# Mutational analysis of an antibody Fv directed at a molybdopterin synthase sulfur carrier subunit

The target was the sulfur carrier subunit of molybdopterin synthase from Bacillota.

Target sequence: MKTIRYYAPLRGIIKKESEEIELSSVKDVLHYIEKTYGKEASVCAKSALIVVNDLSISLLQGAKTPLNDGDVIGFLPVCGGG

The site comprised a loop and helix running from Tyr7 to Lys15, the nearby Glu40, a hydrophobic strand surface (Leu49, Val51, Leu76) beside the Asp54–Ser56 loop, and the tail beginning at Pro77. The binder was an antibody Fv.

Starting sequences: VH: EVQLQQSGPELEKPGASVKISCKASGYTSSLAFINWVKQSNGKSLEWIGNILPSYDVPSYNQKFKGRATLTVDKSSSTAYMQLKSLTSEDSAVYYCARSDVDDNAFDYWGQGTTLTVSS VL: DIQMTQSPASLSASVGETVTITCRASKNVYEYLAWYQQKQGKSPQLLVYNADILAEGVPSRFSGSGSGTQFSLKINSLQPEDFGSYYCQHSFVGPFTFGGGTKLEIK

Folding the sequences together gives this model.
């Protein structure tokens, strides 16, 4: 089981602070968000600073970063224009 | 108690650069942005950009991109804003302000730094 | 960019009156709307975040309301220390733009 944590602004769009999922990669989580919550949520999530266990995915494998049991994926706020 | 202490007033000529500091003291959470805000004529507020010190990730208002540079020195808990190619329109008070990742609201503000650009 | 239209630009009122300041966003910002107070010569201070949540230490005579694109700040029973300038700001996605401000003056 893995945990998604939502922050501003994505939290406001999705109306959840977190949820538990059984997905195997960051890419799978991004697809899940689009399918479940729609395009606005998807655009916001893709624009976020995405972290896994507090490490930016830019220091990992990007969207291909795998998710293991107990991992926490976070979508930190977009700071600059869209 | 979180406090943001900014560097003192600056007087510059057109074409010059300036670097303003913002030192955080007291207890701060690990997931907070330092934002920079320009106040013109004692009234108009403009967001310049912010930086998330934990990840060293800056973001900019497009209006200031290319002229403003936001950095952080984590060892001293100090954020910096450099503004280059100054004009008289850059004369203003500049604030740093902290925001939380949960709501993006600016809950603590520095005292402000007055910049005067005149020939 | 999301534009914030704040009204009125200035407002005169007496101590003890109730006033309302409004703010309109050009796009949906959900609940991500903050209000700040700025006294002459001082830094802005957070009053309200997430549209209707009072910041710590803010008197209960202040209240925020609204969502989406329409927001209000209400100040009940004005006190002498409430005179100054007020700004709304969306905190949804950058750039985090401010309203033009409302100067609240003693009548």
């Amino acid at each position: 089981m893995k945990t998604i944590r939502y922050y501003a602004p994505l939290r406001g769009i999705i109306k959840k602070e977190s949820e538990e999922i059984e997905l195997s990669s960051v890419k799978d989580v991004l697809h899940y968000i689009e399918k479940t919550y729609g395009k606005e949520a998807s655009v916001c999530a893709k624009s976020a600073l995405i972290v896994v266990n507090d490490l930016s995915i830019s220091l990992l494998q990007g969207a291909k970063t795998p998710l293991n049991d107990g991992d926490v994926i976070g979508f930190l706020p977009v700071c600059g224009g869209g | 108690e979180v406090q943001l202490q900014q560097s003192g007033p600056e007087l510059e000529k057109p074409g010059a650069s300036v670097k303003i500091s913002c030192k955080a003291s007291g207890y701060t959470s690990s997931l907070a942005f330092i934002n920079w805000v320009k106040q013109s004529n004692g009234k108009s507020l403009e967001w310049i950009g912010n930086i998330l010190p934990s990840y060293d990730v800056p973001s900019y208002n497009q209006k200031f991109k290319g002229r403003a540079t936001l950095t952080v020195d984590k060892s001293s808990s100090t954020a910096y804003m450099q503004l280059k190619s100054l004009t008289s329109e850059d004369s203003a008070v500049y604030y740093c302000a902290r925001s939380d990742v949960d709501d993006n609201a600016f809950d603590y503000w520095g005292q402000g730094t007055t910049l005067t650009v005149s020939s | 960019d999301i534009q914030m239209t704040q009204s009125p630009a200035s407002l005169s009122a007496s101590v003890g009156e109730t006033v309302t300041i409004t703010c309109r966003a050009s796009k949906n910002v959900y609940e991500y709307l903050a209000w700040y107070q700025q006294k002459q010569g001082k830094s802005p201070q957070l009053l309200v975040y997430n549209a209707d949540i009072l910041a710590e230490g803010v008197p209960s005579r202040f209240s925020g309301s609204g969502s989406g694109t329409q927001f209000s700040l209400k100040i009940n029973s004005l006190q002498p220390e409430d005179f100054g300038s007020y700004y709304c700001q969306h905190s949804f996605v950058g750039p985090f733009t401010f309203g033009g401000g409302t100067k609240l003056e003693i009548k």

Binder residues carry the prefix H: (heavy) or L: (light) and are numbered sequentially along each chain; target residues have no prefix. All structures and mutational effects were inferred by computation, and none was measured.

## Round 1: L:p.Pro95His + L:p.Phe96Val

This variant was expected to bind far more weakly than the starting design, the first incumbent. In CDR-L3, L:Pro95 had made no stable contact and L:Phe96 had only grazed Cys79. The variant could not be placed reliably, perhaps because one or both original residues supported the loop's shape.

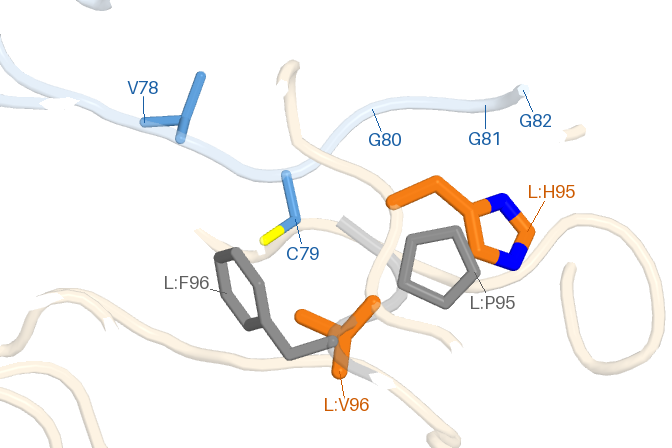
L:p.Pro95His + L:p.Phe96Val, with old side chains gray, new ones orange and target residues Val78 to Gly82 blue. Throughout, dashed lines are the polar contacts of just the one model drawn; a bond that most other predictions lack is treated as absent in the text.

## Round 2: H:p.Val101Pro

Following H:p.Val101Pro, predicted binding was enhanced, and the variant became the incumbent. Like valine, the CDR-H3 proline lay against Tyr7, Leu76 and Pro77 and shared a main-chain hydrogen bond with Ala8, while H:Leu31 gained contact with Tyr7. Proline restricts backbone rotation and may have stabilized an already suitable conformation.

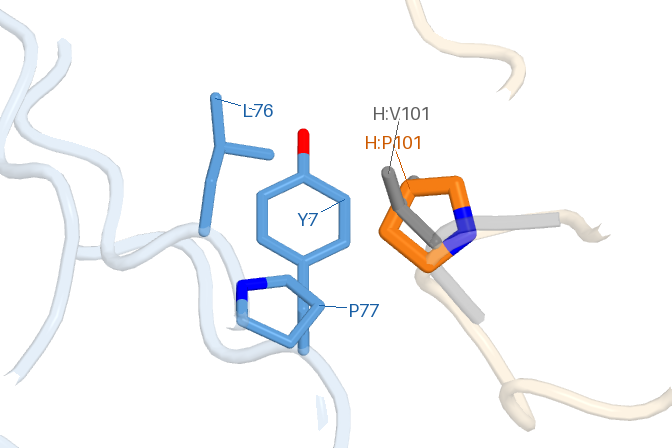
H:p.Val101Pro with Tyr7, Leu76 and Pro77.

## Round 3: H:p.Asp103Thr

Introducing H:p.Asp103Thr greatly decreased predicted affinity. The CDR-H3 aspartate had merely brushed Ala8, and threonine made no lasting contact. However, H:Asp102 lost its packing against Arg11, as did L:Tyr32 against Pro9, suggesting an indirect organizing role for H:Asp103.

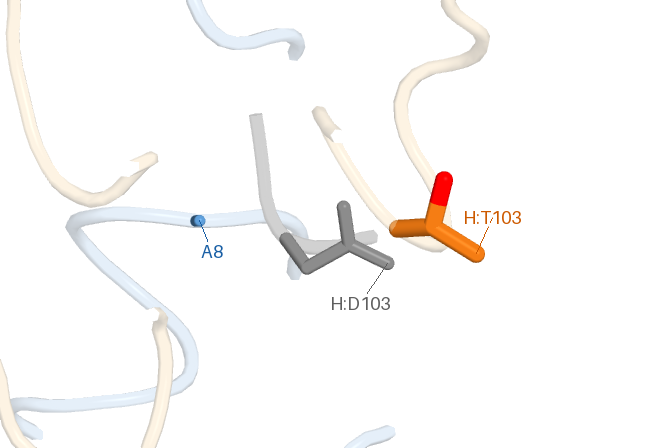
H:p.Asp103Thr with Ala8.

## Round 4: H:p.Leu31Ile + H:p.Pro101Phe + H:p.Asp102Ile

The triple variant was predicted to bind more weakly than the incumbent. H:Phe101 preserved the proline's contacts, but H:Ile31 in CDR-H1 lost those with Tyr7 and Leu76. H:Ile102 touched Tyr7 and Arg11 but, being uncharged, forfeited the salt bridge to Arg11. That loss plausibly contributed, although it was not isolated.

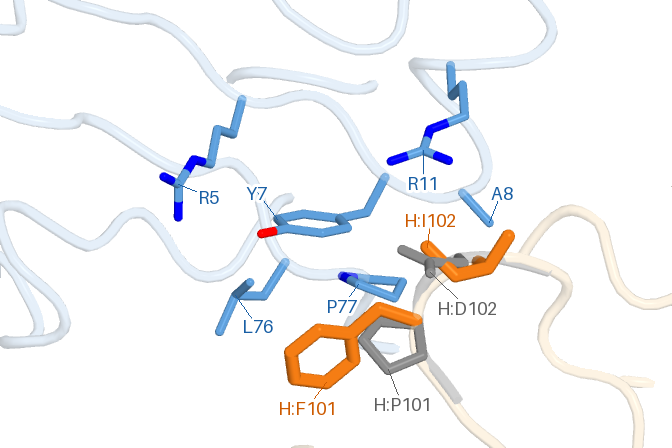
H:p.Pro101Phe + H:p.Asp102Ile with Tyr7, Arg11, Leu76 and Pro77.

## Round 5: H:p.Tyr55Arg

Following H:p.Tyr55Arg, modelled binding was sharply reduced. The CDR-H2 tyrosine had covered Leu49, Val51, Asp54 and Leu76 and hydrogen-bonded to the Asp54 backbone. Arginine only skimmed Ser56, its flexible, charged side chain apparently ill suited to the largely hydrophobic patch.

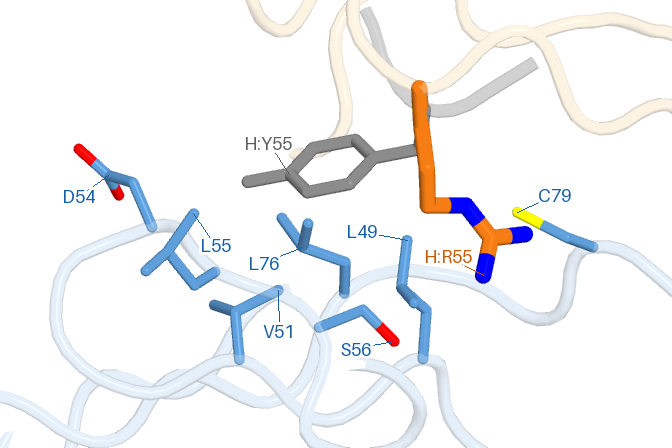
H:p.Tyr55Arg with Leu49, Val51, Asp54, Ser56 and Leu76.

## Round 6: L:p.Phe92Ile

Introducing L:p.Phe92Ile into CDR-L3 greatly decreased computed affinity. Phenylalanine had spanned Pro9 and Ile13, whereas isoleucine reached only Pro9, probably because it is shorter. Heavy-chain packing against Tyr7, Leu49 and Pro77 also diminished, and new contacts with Leu55 and Arg11 did not appear to compensate.

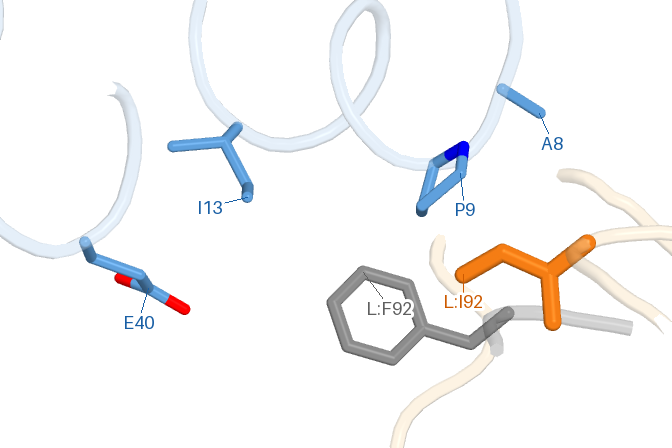
L:p.Phe92Ile with Ala8, Pro9, Ile13 and Glu40.

## Round 7: H:p.Tyr55Gln

The H:p.Tyr55Gln variant was expected to bind far more weakly than the incumbent. Glutamine hydrogen-bonded to the Asp54 and Ser56 backbones and rested against Leu55 and Ser56, but abandoned Leu49, Val51 and Leu76. Contacts with Tyr7, Pro9 and Glu40 were lost elsewhere. Polar bonds seemingly could not replace aromatic coverage of the strands.

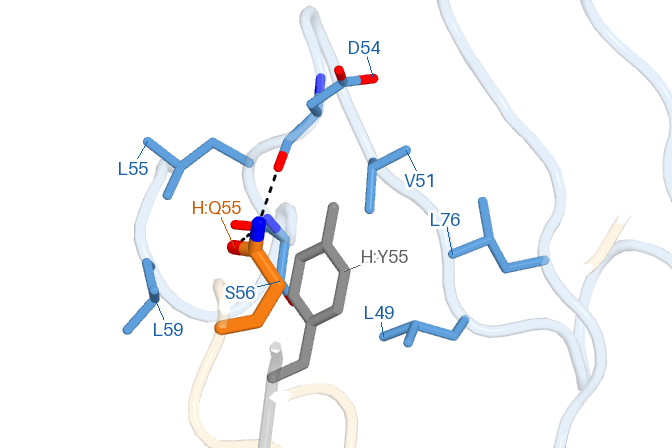
H:p.Tyr55Gln with Leu49, Val51, Asp54 to Ser56, and Leu76.

## Round 8: H:p.Ser59Met

Following H:p.Ser59Met, predicted binding was reduced. The CDR-H2 serine had touched Cys79 and hydrogen-bonded to its backbone. Methionine extended across Val78, Cys79 and Gly80 without that bond, suggesting that a small hydroxyl suited the tail better than added nonpolar bulk.

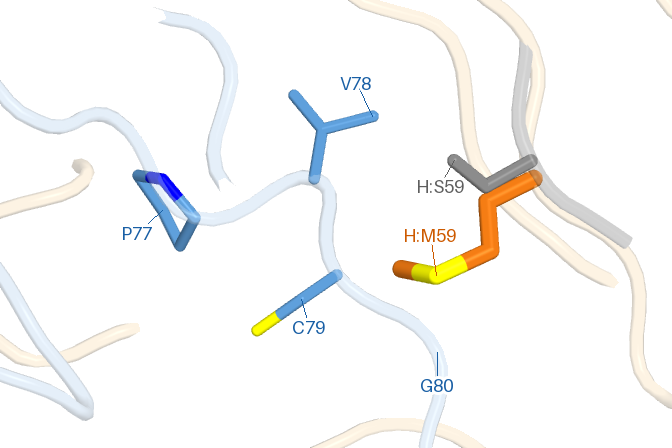
H:p.Ser59Met with Pro77 to Gly80.

## Round 9: L:p.Lys27His + L:p.Tyr30Lys

Introducing these CDR-L1 mutations left predicted affinity essentially unchanged, and the incumbent was retained. Neither residue at L:27 engaged the target. L:Tyr30 had contacted Gly12, Ile13 and Glu40, hydrogen-bonding to the last; lysine kept Ile13 and formed a salt bridge with Glu40. The charge pair may have offset lost packing, including that of L:Tyr32 against Pro9.

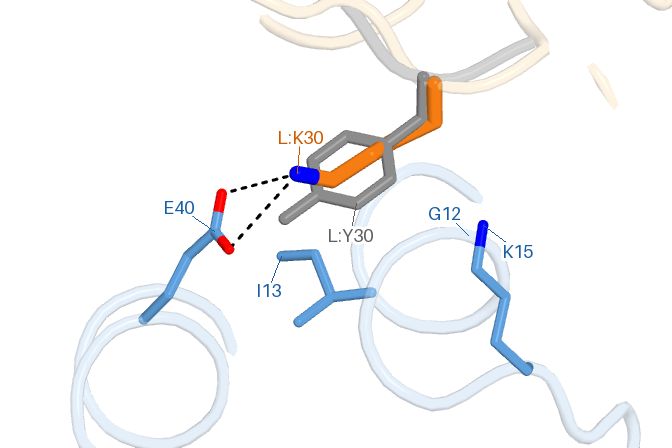
L:p.Tyr30Lys with Gly12, Ile13, Lys15 and Glu40.

## Round 10: H:p.Tyr55Thr + H:p.Ser59Phe

This variant was predicted to bind far more weakly than the incumbent. H:Thr55 reached only Ser56, while H:Phe59 met Leu49, Val78 and Cys79 but lacked the serine's hydrogen bond. CDR-H1 gained contacts with Asp54, yet the bond between H:Pro101 and Ala8 disappeared, as did packing against Tyr7 and Arg11. The result agreed with earlier single mutations at both positions.

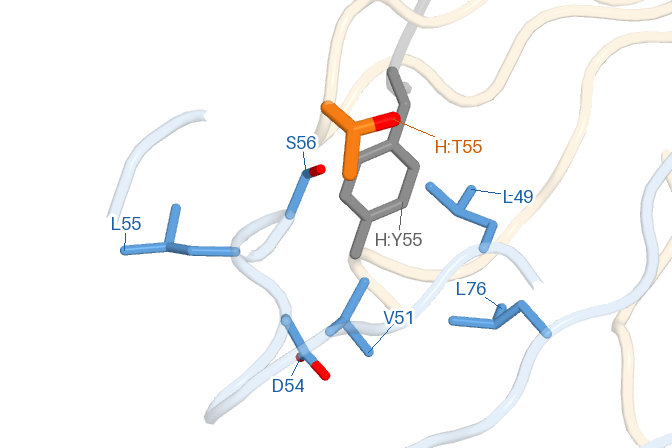
H:p.Tyr55Thr with Leu49, Val51, Asp54, Ser56 and Leu76.

## Round 11: H:p.Asn104Leu + L:p.Gly94Phe + L:p.Pro95Phe

Following these mutations, computed binding was greatly reduced. In CDR-H3, H:Leu104 kept Pro77 and added Ala8, while the CDR-L3 phenylalanines, like their predecessors, only grazed the tail. The contacts did not explain the decline, although replacing glycine and proline may have distorted CDR-L3.

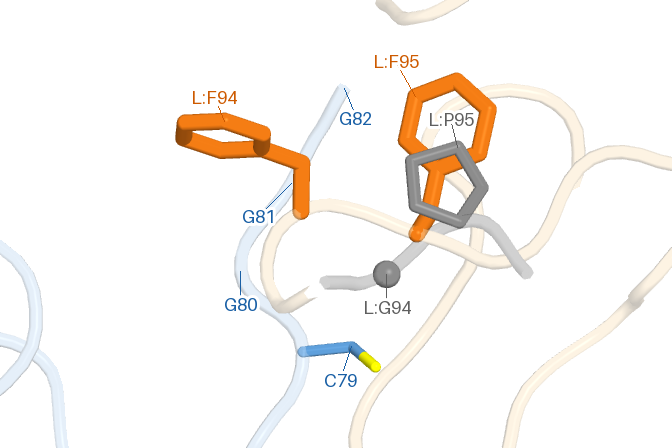
L:p.Gly94Phe + L:p.Pro95Phe with Cys79 to Gly82.

## Round 12: H:p.Phe33Ser

Introducing H:p.Phe33Ser left modelled affinity about the same, and the mutation was not kept. Serine lost the CDR-H1 ring's contact with Pro77, but H:Leu52 settled against Leu76, possibly in compensation.

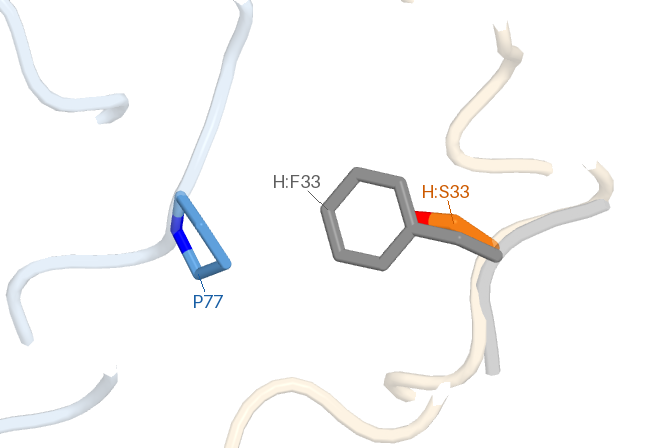
H:p.Phe33Ser with Pro77.

## Round 13: H:p.Asn104Gln + L:p.Glu31Tyr

This variant was expected to bind more strongly than the incumbent and replaced it. Glutamine, one methylene longer than asparagine, retained Pro77 and also reached Ala8. In CDR-L1, tyrosine exchanged the glutamate's salt bridge to Lys15 for contact with Gly12, where the absence of a side chain can let a ring approach the helix. Either mutation could have supplied the gain.

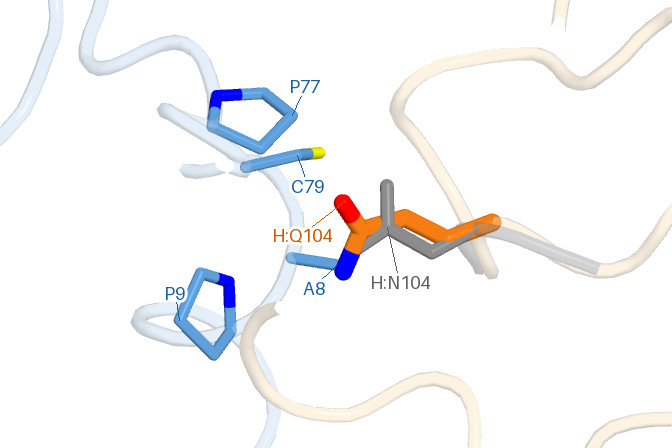
H:p.Asn104Gln with Ala8, Pro9, Pro77 and Cys79.

## Round 14: H:p.Tyr55Gly + L:p.Tyr32Phe

Following this pair, predicted binding was sharply reduced. H:Gly55 kept none of the tyrosine's contacts. In CDR-L1, L:Phe32 retained Ala8 and Gly12, traded Pro9 for Arg11 and lost the hydrogen bond to the Gly12 backbone. The binder shifted on the target, and H:Pro101 lost its bond to Ala8. Earlier rounds made removal of H:Tyr55 the likelier cause.

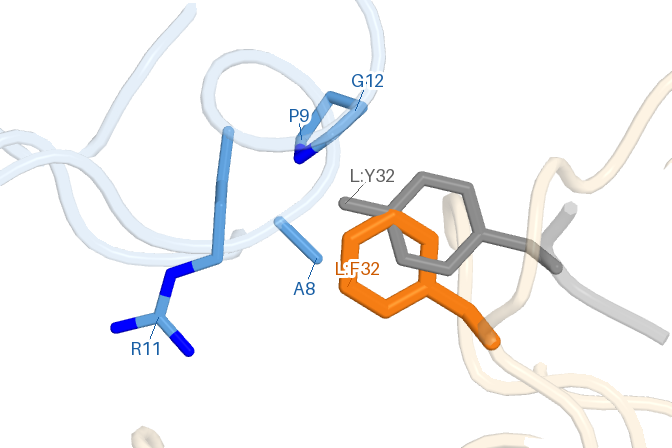
L:p.Tyr32Phe with Ala8, Pro9, Arg11 and Gly12.

## Round 15: H:p.Phe33Tyr + H:p.Leu52Arg

Introducing these mutations greatly decreased predicted affinity. Both new residues hydrogen-bonded to the Pro77 backbone, and H:Tyr33 also reached Cys79, but H:Tyr55 lost its packing against Asp54. H:Leu52 in CDR-H2 had lightly touched Leu49 and Leu76, so placing a charge near that nonpolar surface may have cost more than the bonds returned.

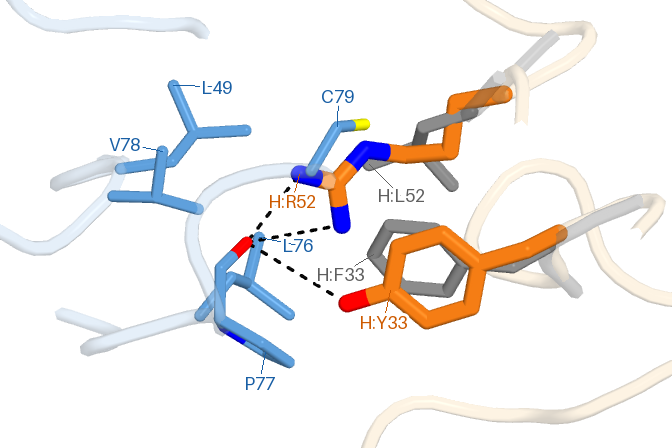
H:p.Phe33Tyr + H:p.Leu52Arg with Leu49 and Leu76 to Cys79.

## Round 16: H:p.Asp102Glu + H:p.Gln104Tyr + L:p.Gly94Ile

This variant was predicted to bind far more weakly than the incumbent. H:Asp102 had paired with Arg11, H:Gln104 had met Ala8 and Pro77, and L:Gly94 had skimmed the terminal glycines. All three replacements were larger and might have crowded the interface, but no reliable arrangement of the complex emerged to show this.

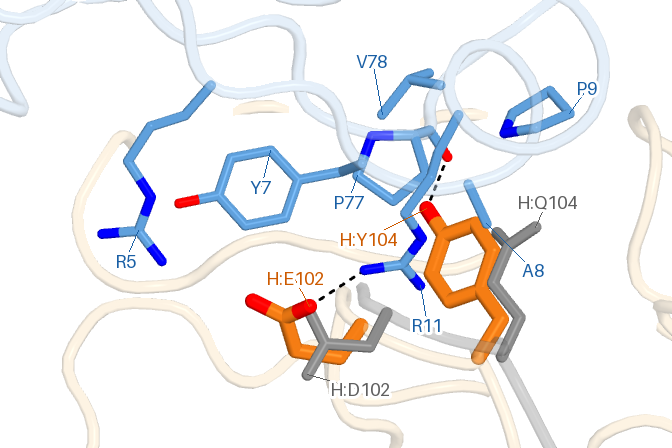
H:p.Asp102Glu + H:p.Gln104Tyr with Tyr7, Ala8, Arg11 and Pro77.

## Round 17: H:p.Leu31Ile + H:p.Asp100Leu + L:p.Tyr32Leu

Following these mutations, computed binding was enhanced, and all three entered the incumbent. H:Ile31 preserved contact with Tyr7 and Leu76, unlike in round 4. Neither residue at H:100 in CDR-H3 engaged the target, and L:Leu32 kept only Ala8, giving up Pro9, Gly12 and the hydrogen bond. The contacts did not account for the gain, which may have arisen within the loops.

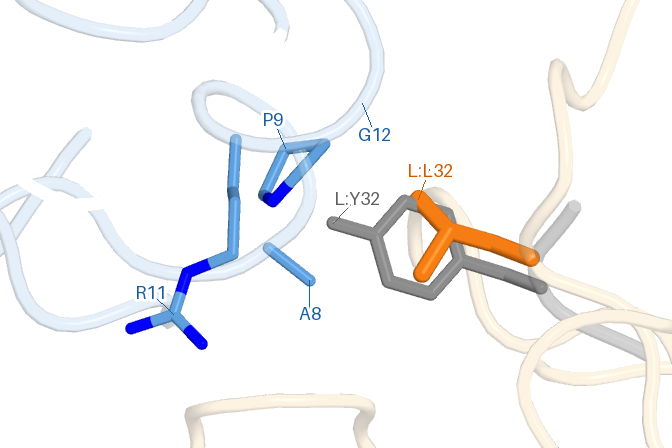
L:p.Tyr32Leu with Ala8, Pro9, Arg11 and Gly12.

## Round 18: H:p.Gln104Ser + L:p.Tyr30Leu + L:p.Leu32Thr

Introducing these mutations greatly decreased modelled affinity. H:Ser104 scarcely reached Ala8 and Pro77, L:Leu30 kept Gly12 but lost Ile13 and Glu40, and L:Thr32 withdrew from Ala8. Packing against Tyr7, Pro9 and Arg11 was lost elsewhere. Together, the smaller side chains probably left the interface underfilled.

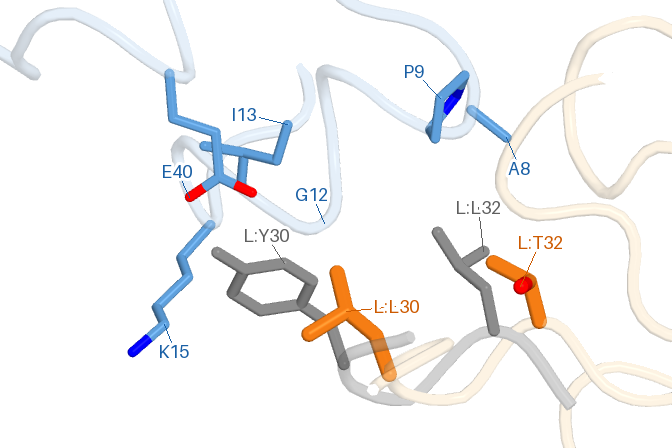
L:p.Tyr30Leu + L:p.Leu32Thr with Ala8, Gly12, Ile13 and Glu40.

## The resulting design and the target's preferences

The best design arose in round 17 and was predicted to bind far more strongly than the start, with a confidently modelled interface. It carried H:p.Leu31Ile + H:p.Asp100Leu + H:p.Val101Pro + H:p.Asn104Gln + L:p.Glu31Tyr + L:p.Tyr32Leu.

Final sequences: VH: EVQLQQSGPELEKPGASVKISCKASGYTSSIAFINWVKQSNGKSLEWIGNILPSYDVPSYNQKFKGRATLTVDKSSSTAYMQLKSLTSEDSAVYYCARSLPDDQAFDYWGQGTTLTVSS VL: DIQMTQSPASLSASVGETVTITCRASKNVYYLLAWYQQKQGKSPQLLVYNADILAEGVPSRFSGSGSGTQFSLKINSLQPEDFGSYYCQHSFVGPFTFGGGTKLEIK

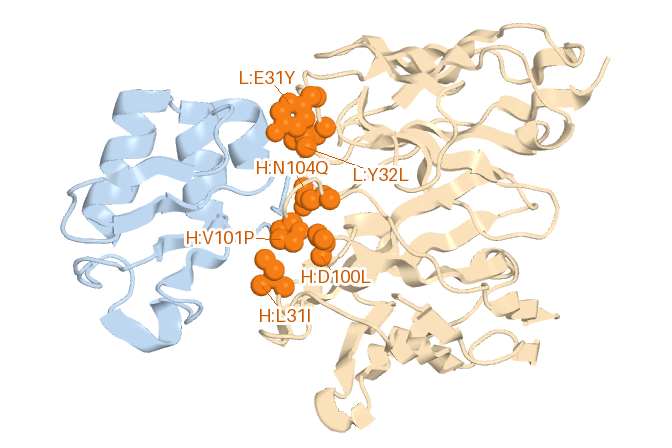
The final complex, with the target pale blue, the binder pale orange and side chains differing from the start as orange spheres.

The predictions favored two aromatic anchors: H:Tyr55 over Leu49, Val51 and Leu76, hydrogen-bonded to the Asp54 backbone, and L:Phe92 across Pro9 and Ile13. In CDR-H3 they favored proline at H:101 against Tyr7, Leu76 and Pro77, and aspartate at H:103 despite its minimal contact. At the tail, the small hydroxyl of H:Ser59 was preferred beside Cys79.

Support for other positions came only from combined mutations. These pointed to aspartate at H:102 opposite Arg11, glutamine at H:104 against Ala8 and Pro77, tyrosine at L:31 over Gly12, and aliphatic residues at H:31, H:100 and L:32. L:30 accepted tyrosine or lysine, both of which reached Ile13 and bonded to Glu40.

Although the ring of H:Phe33 appeared dispensable, the predictions disfavored replacing either anchor, adding bulk at H:59, or shrinking H:104, L:30 and L:32 together. They also disfavored the combinations that altered L:94 to L:96 or placed arginine at H:52, even where these added contacts.